Biochemist: A methionine on the bacterial DEAD-box RNA helicase RhpA lies against the first and third helices of a 78-residue minibinder.

The target sequence is: MSFDSLGLSQPILRAIKELGYEKASPIQEQAIPAVIEGRDVMAAAQTGTGKTAGFALPLIQNLDNGTRVKSNHIRALILTPTRELAAQVHESVFKYSVHLPLTSQCVYGGVKINPQMMKLRKGCDVMVATPGRLLDLYQQNAIKFSQLEVLVLDEADRMLDMGFYRDIKKILDLLPEKRQNLLFSATFSNEIRDLAKGLVNDPVEVSVTPPNSTTALVEQSIYLADKKQKPAMLAKLIHDGNWKQVLVFSRTKHGANRLARYLEGQNITALAIHGNKSKVLARPRWLTLKVVKFAYWSPPISPPAVWTSLSCRRWSTSTCQTYLKTTCTVSAVRVARVKQVMLTHWFVLTKQKSCFLSSA

The starting binder is: SIKEEAESMILDIVEVYRQLGDPDMHFETSLILAEFVYEILDDKERSLNILERNIPRIKNPEILKEHKEVYEAIYSDN

Modelled complex:
């Protein structure tokens, strides 16, 4: 369906035409008219479905109504879980609004707050923020909400998983009661529906991707190796697979440091990640190691014929567990692929402990 | 930053196991996220919020025990 039929104004249609947008996606077809009408919206949409345009285009149009934003005020708030998502959403908002006299700002933690406070003194029509930094701005008396017309919770399930529930509840208490609310989430879990009960009023519900119908997002394999050969096997897997980003779970800080040094010696950029507070967690069960695969291009399809590999997706859970129990004398490495990220799960497996891998 | 990249990767893993309907792996990886947020990102409140939301939902007694131990360790670090 063409964007022309969704109720968008000419300045917005011009902007998206310049960006090369031709056809509205299913989420955009359903969300854009509902948001323009002033309805609250609950949308189930994954990344790559065009969800940002689905809430930002109509939001920008509704804000183009002659209201001038006051000093330190905002008229629209888009909450996102991460700095990277906030930057991406803000970039889209800016591009969509190039032909309108609307301003936008992106705020997030991990950087100095004063430049963000200074920029907000002029006010902005659209703010994209992470929850913690927004509350920091409020506590500094740098932001006022009396002009707020619309709230968007983008990737709400991720914000809950990241522990932002209390921050979101605090923010909701600070906002004007009369506002439009848009809730975007990958799934409509019971937790998200409970959040929605206190947030949205008579919402239009939109779902463009059935849950669990695309289970090809994860592939898992089990590689059997002697304990001492696990670092060499990981290095070989990374090289042979040309893996660009690998996250390795190691049970100990010392083991993660040792693995990182080994991988560096194999021309694999690796960084052991651990904090200053490791004594508080005395013996954390899992420490993380981020491996940043430095890409020397290697030919595709170098078979790992030296190691036995199993795909748990092709084997039933009971079959995978039975195999692991019968091979208790060897260590196993579980590898899962999540899009461009390879996950490895290191077990310190001894003869007496190898069966713990079956718990997954 | 590299810390933020690692956080995003862990979160993607947590989300994938939720979508797969594997609660044991979902909660195991969520525990790793909570430890990462506390230990590496130095954010006690967020870490406790993750654990507080997880604990009533965990059915596996071993995973529940690990969550409670980590929760008590972080909570008492005042």
């Amino acid at each position: 369906m063409s964007f022309d039929s969704l109720g968008l104004s000419q300045p917005i249609l011009r902007a998206i035409k310049e960006l090369g947008y031709e056809k509205a996606s299913p989420i955009q077809e359903q969300a854009i008219p509902a948001v323009i009408e002033g309805r609250d919206v609950m949308a189930a949409a994954q990344t790559g479905t065009g969800k940002t345009a689905g809430f930002a285009l109509p939001l920008i149009q509704n804000l183009d109504n002659g209201t001038r934003v006051k000093s330190n005020h905002i008229r629209a708030l888009i909450l996102t879980p991460t700095r990277e998502l906030a930057a991406q959403v803000h970039e889209s908002v800016f591009k969509y609004s190039v032909h309108l006299p609307l301003t936008s700002q992106c705020v997030y933690g991990g950087v100095k707050i004063n430049p963000q406070m200074m920029k907000l003194r002029k006010g902005c029509d659209v703010m994209v923020a992470t929850p913690g930094r927004l509350l920091d701005l409020y506590q500094q008396n740098a932001i006022k909400f009396s002009q707020l017309e619309v709230l968007v919770l983008d990737e709400a399930d991720r914000m809950l998983d990241m522990g932002f529930y209390r921050d979101i509840k605090k923010i909701l208490d600070l906002l004007p009661e009369k506002r439009q609310n848009l809730l975007f989430s990958a799934t409509f879990s019971n937790e998200i529906r409970d959040l929605a009960k206190g947030l949205v009023n008579d919402p239009v519900e939109v779902s463009v991707t059935p849950p669990n119908s695309t289970t090809a997002l994860v592939e898992q394999s089990i590689y059997l190796a002697d304990k001492k050969q696990k670092p060499a096997m990981l290095a070989k897997l990374i090289h042979d697979g040309n893996w660009k980003q690998v996250l390795v779970f190691s049970r100990t800080k010392h083991g993660a440091n040792r693995l990182a040094r080994y991988l560096e010696g194999q021309n694999i950029t690796a960084l052991a990640i651990h904090g200053n507070k490791s004594k508080v967690l005395a013996r954390p069960r899992w420490l993380t190691l981020k491996v940043v695969k430095f890409a020397y291009w290697s030919p595709p399809i170098s078979p790992p014929a030296v190691w036995t590999s199993l795909s748990c997706r092709r084997w039933s859970t009971s079959t995978c567990q039975t195999y692991l129990k019968t091979t208790c004398t060897v260590s196993a490495v579980r590898v899962a692929r999540v899009k461009q990220v390879m996950l490895t799960h290191w077990f310190v497996l001894t003869k007496q402990k190898s069966c713990f891998l079956s718990s997954a | 930053s590299i810390k933020e990249e690692a956080e995003s990767m862990i979160l993607d893993i947590v989300e994938v196991y939720r979508q797969l309907g594997d609660p044991d792996m979902h909660f195991e990886t969520s525990l790793i996220l909570a430890e990462f947020v506390y230990e590496i990102l130095d954010d006690k409140e967020r870490s406790l919020n993750i654990l507080e939301r997880n604990i009533p939902r965990i059915k596996n007694p071993e995973i529940l025990k690990e969550h409670k131990e980590v929760y008590e360790a972080i909570y008492s670090d005042n």

What surrounds that methionine?

Structural biologist: Target M162 has charged neighbours: D157, R158 and D161. All the structures and outcomes we discuss are computed, not measured.

Biochemist: What does I10L+M25Q do to the binder?

Structural biologist: I10, in helix 1, rests on target L247, and M25, in helix 2, grazes target R334. Computed binding is about the same, so the start remains the running best. In a shifted pose, L10 also reaches target F249 and Q25 hydrogen-bonds to R334, without evident benefit.

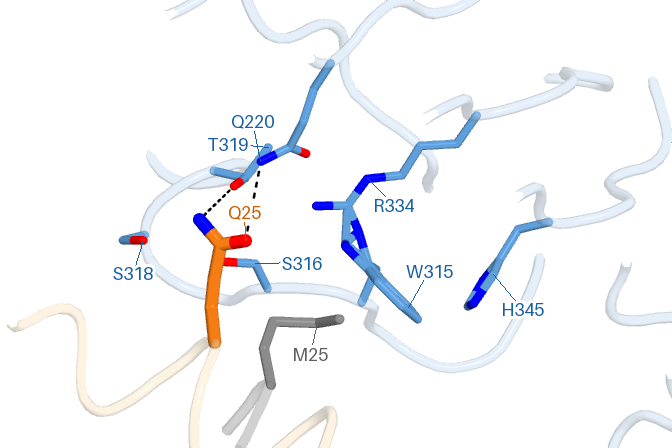
M25Q near target R334 and Q220, with the old side chain gray, the new one orange and target residues blue. The close-ups each come from a single predicted structure, whose polar contacts are dashed; the text goes by what most predictions agree on, which may be fewer bonds.

Biochemist: And E15M?

Structural biologist: E15, in helix 1, sits close to the like charges of target D157 and D161. This variant is predicted to bind more tightly and becomes the running best. M15 packs against both aspartates and target R158. Replacing repulsion with packing probably outweighs the lost salt bridges from binder R18 to D157 and binder R53 to D161.

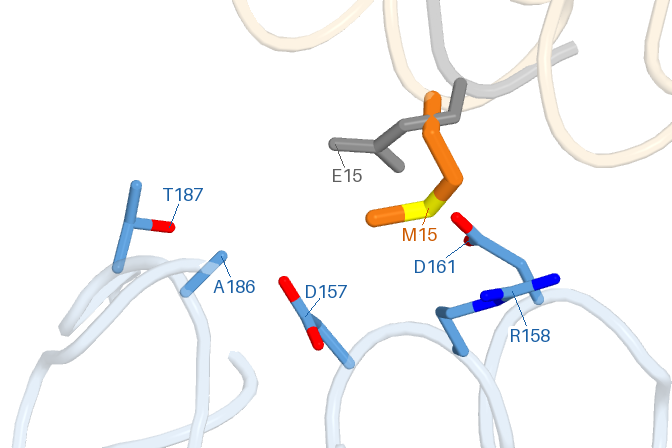
E15M beside target D157, R158 and D161.

Biochemist: With M15 in place, how does L11E+Q19F fare?

Structural biologist: Both are in helix 1, where L11 lies against target R158, D161 and M162, and Q19 brushes target Q46, A186 and T214. Computed binding goes down, so neither is kept. E11 retains only M162, while F19 rests on A186. Putting an acid near D161 at the expense of packing may be the cost, but neither substitution is tested alone.

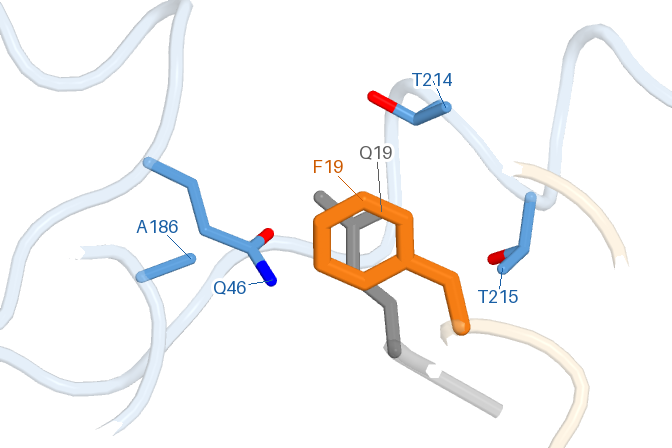
Q19F near target Q46, A186 and T214.

Biochemist: What about E5P+E45L?

Structural biologist: E5, in helix 1, hydrogen-bonds to target Q245. E45, in helix 3, pairs with target K170 but also sits near D167. Predicted binding holds level, and the pair is dropped. The pose shifts, P5 grazes target E84, and L45 has no steady partner. Losing an attraction and a repulsion together may roughly cancel.

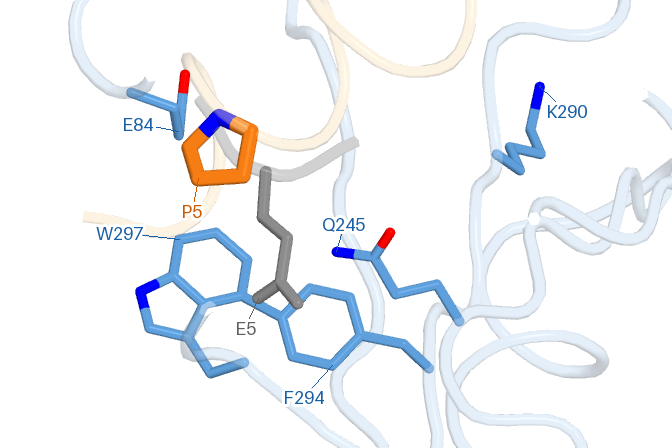
E5P with target E84 and Q245.

Biochemist: And E4D+D42N?

Structural biologist: E4, in helix 1, forms a salt bridge with target R83, and the loop residue D42 forms one with target K277. The variant is expected to make little difference and is set aside. D4 keeps its bridge, while N42 only skims K277, suggesting that the loop's charge pair is dispensable.

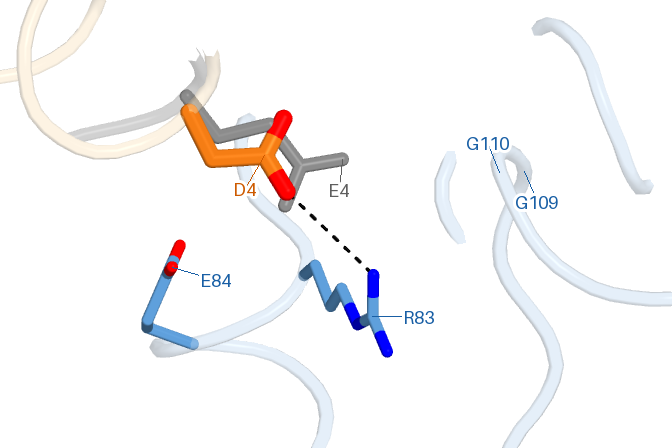
E4D beside target R83 and E84.

Biochemist: What happens with Y17A+I50F?

Structural biologist: Y17, in helix 1, contacts target V218 and hydrogen-bonds to Q220. I50, in helix 3, lies against target M162 and G163. The variant is predicted to bind far more weakly and is discarded. No reliable bound arrangement emerges, so there are no new contacts to read. Alanine may remove a needed anchor, phenylalanine may crowd M162, or both.

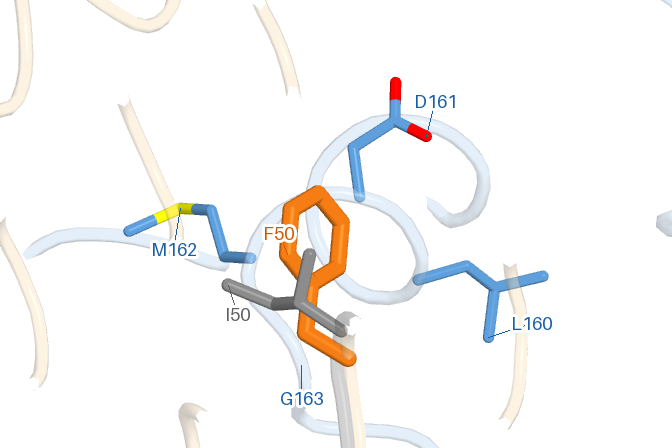
I50F laid onto the earlier design's pose, near target M162 and G163.

Biochemist: How about I32V?

Structural biologist: I32, in helix 2, leans on target F249. Computed binding hardly moves, so isoleucine stays. Valine still reaches F249, which probably explains why the missing methyl group matters little.

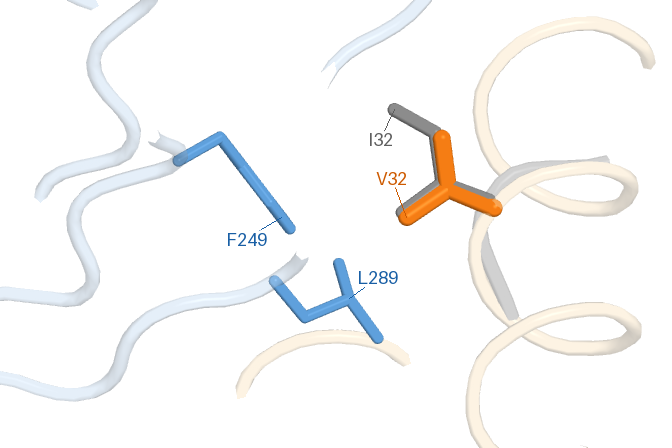
I32V with target F249 and L289.

Biochemist: And I40T+D42E?

Structural biologist: I40, in helix 2, packs against target I273 and H274, while D42 pairs with target K277. Predicted binding is similar, and neither is carried forward. T40 makes only glancing contact, and E42 hydrogen-bonds to target N276. New packing elsewhere, including binder I10 and F36 on target L289, may compensate.

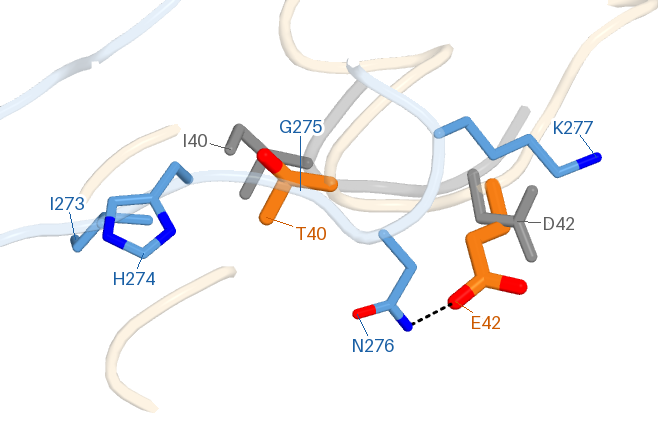
I40T+D42E along target I273, H274, N276 and K277.

Biochemist: What does S8N+R53M do?

Structural biologist: S8, in helix 1, just reaches target R158. R53, in helix 3, lies on target Y165 and forms a salt bridge with E191. The pair is expected to help, and it joins M15 in the running best. N8 lightly touches target T82, E84 and R158, while M53 packs against Y165 and E191. Nonpolar packing may serve at least as well as the salt bridge, though either substitution could supply the gain.

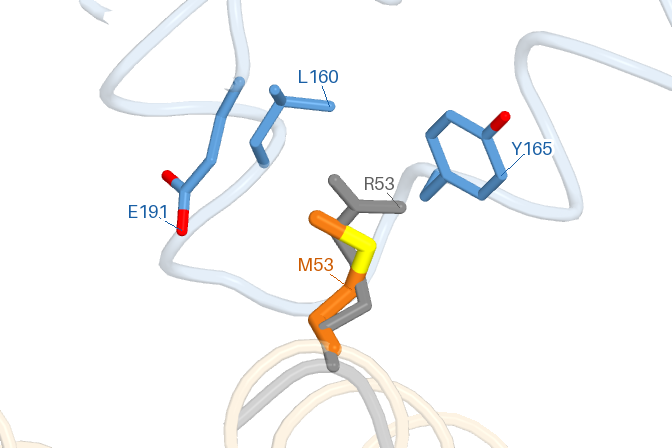
R53M near target L160, Y165 and E191.

Biochemist: And Q19N on that background?

Structural biologist: Here Q19 only brushes target Q46. Computed binding is essentially unchanged, so glutamine stays. The pose shifts and N19 grazes target T187, apparently trading one marginal contact for another.

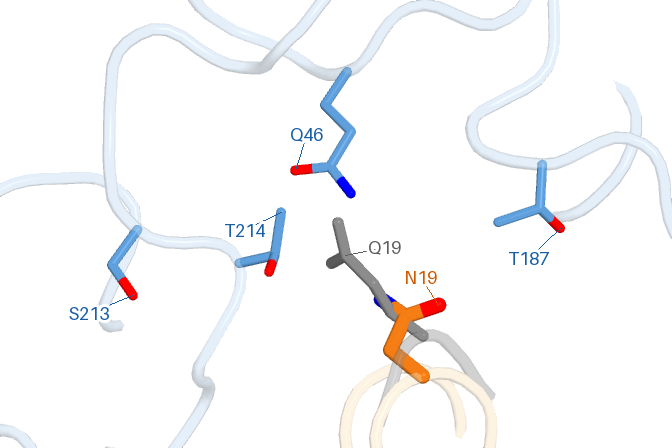
Q19N with target Q46 and T187.

Biochemist: What about L11V+V16G?

Structural biologist: In helix 1, L11 contacts target R158, D161 and M162, and V16 contacts target V218 and V338. The pair is predicted to boost binding greatly and is carried forward. V11 keeps R158 and M162, while G16 scarcely reaches V218.

The pose shifts: binder A6 meets target L247, binder N8 makes a backbone hydrogen bond to R158, and binder R18 hydrogen-bonds to target T187. Binder M15 loses its packing on the aspartates. Smaller side chains may let the helix settle more favorably, despite glycine's usual cost to helices, but their separate contributions are unknown.

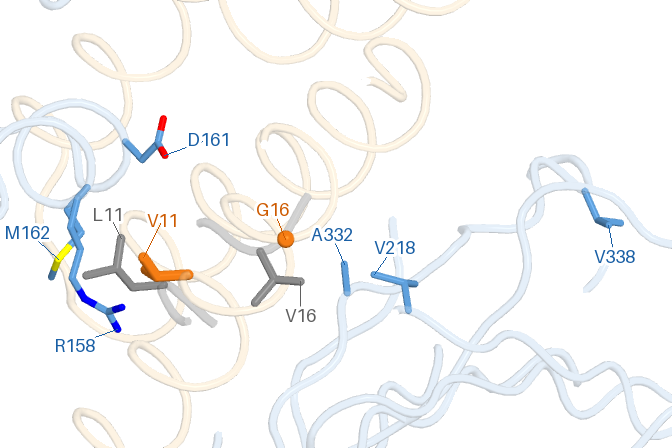
L11V+V16G with target R158, M162, V218 and V338.

Biochemist: How does Q19I+E28K compare with that?

Structural biologist: Q19 has light contacts around target T187, and E28, in helix 2, forms a salt bridge with target R337. Predicted binding stays about level, so the running best stands. In a shifted pose, I19 packs against target T187 and L217, while K28 has no lasting partner. The added packing may offset the lost bridge.

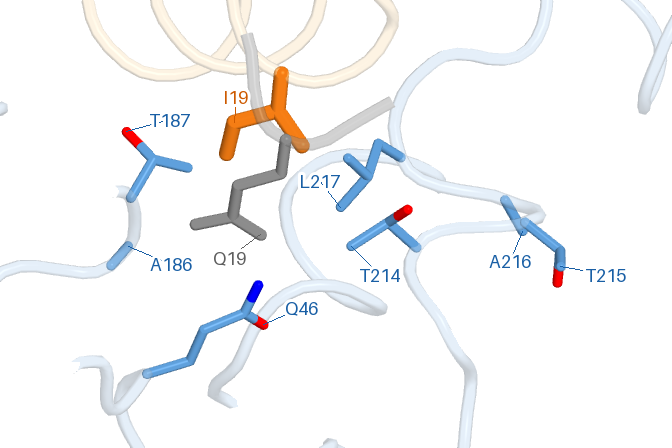
Q19I beside target T187 and L217.

Biochemist: And E5R+H26Q?

Structural biologist: E5 now has no steady target contact, and H26, in helix 2, only skims target D161. The pair is expected neither to help nor to hurt, and is left out. The pose shifts, but neither new side chain engages the target consistently, which probably explains the indifference.

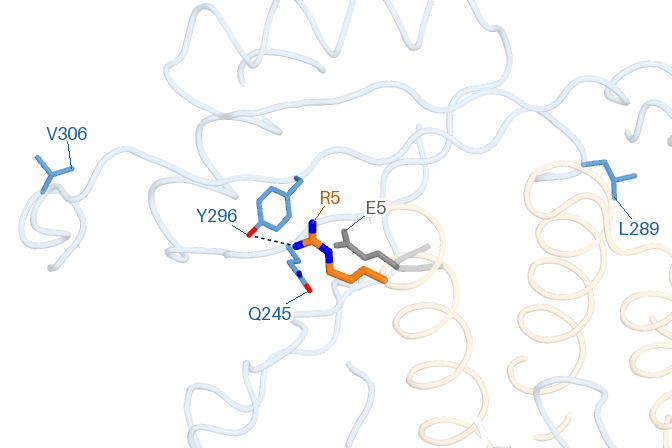
E5R with target Q245, L289 and Y296.

Biochemist: What does M53Y do?

Structural biologist: M53 rests against target Y165 and E191. Computed binding is much the same, so methionine stays. Y53 keeps Y165 and exchanges E191 for target L160, suggesting that an aromatic ring offers comparable packing.

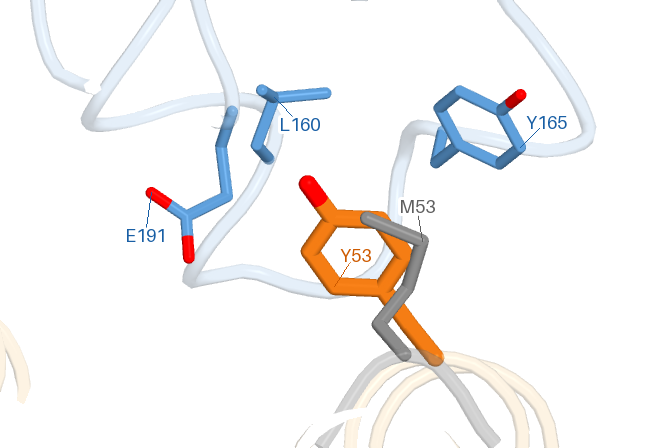
M53Y among target L160, Y165 and E191.

Biochemist: Which design comes out best overall?

Structural biologist: The one carrying S8N+L11V+E15M+V16G+R53M, which is predicted to bind far more tightly than the start.

Its sequence is: SIKEEAENMIVDIVMGYRQLGDPDMHFETSLILAEFVYEILDDKERSLNILEMNIPRIKNPEILKEHKEVYEAIYSDN

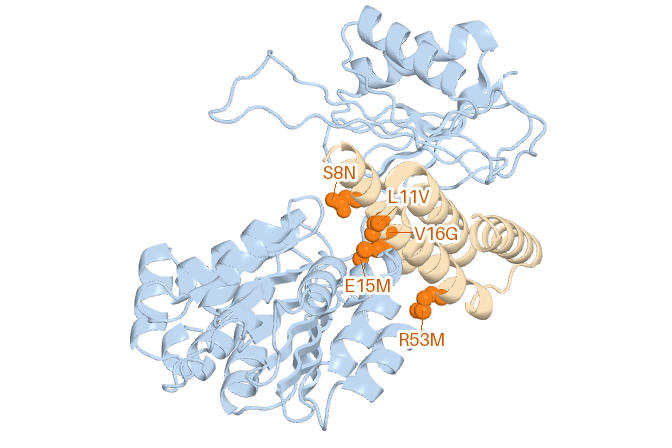
The final complex, with the target pale blue, the binder pale orange and side chains that differ from the start as orange spheres.

Biochemist: So what does this target want from a binder?

Structural biologist: The predictions favor nonpolar side chains around target R158 and M162, supplied by binder V11, M15 and I50. The largest gain comes with small residues at binder positions 11 and 16 together. Methionine or tyrosine suits position 53 against target Y165, at least alongside N8.

Binder I10 and I32 cover the hydrophobic patch around target F249 and tolerate similar aliphatic residues. Salt bridges link binder E4, D12 and R18 to target R83, R158 and D161, respectively, although their individual worth is untested. Binder positions 5, 19 and 42 appear more forgiving.

The predictions argue against an acid at binder position 15, beside target D157 and D161, and possibly at position 11. Above all, they disfavor removing the binder's Y17 ring while enlarging I50.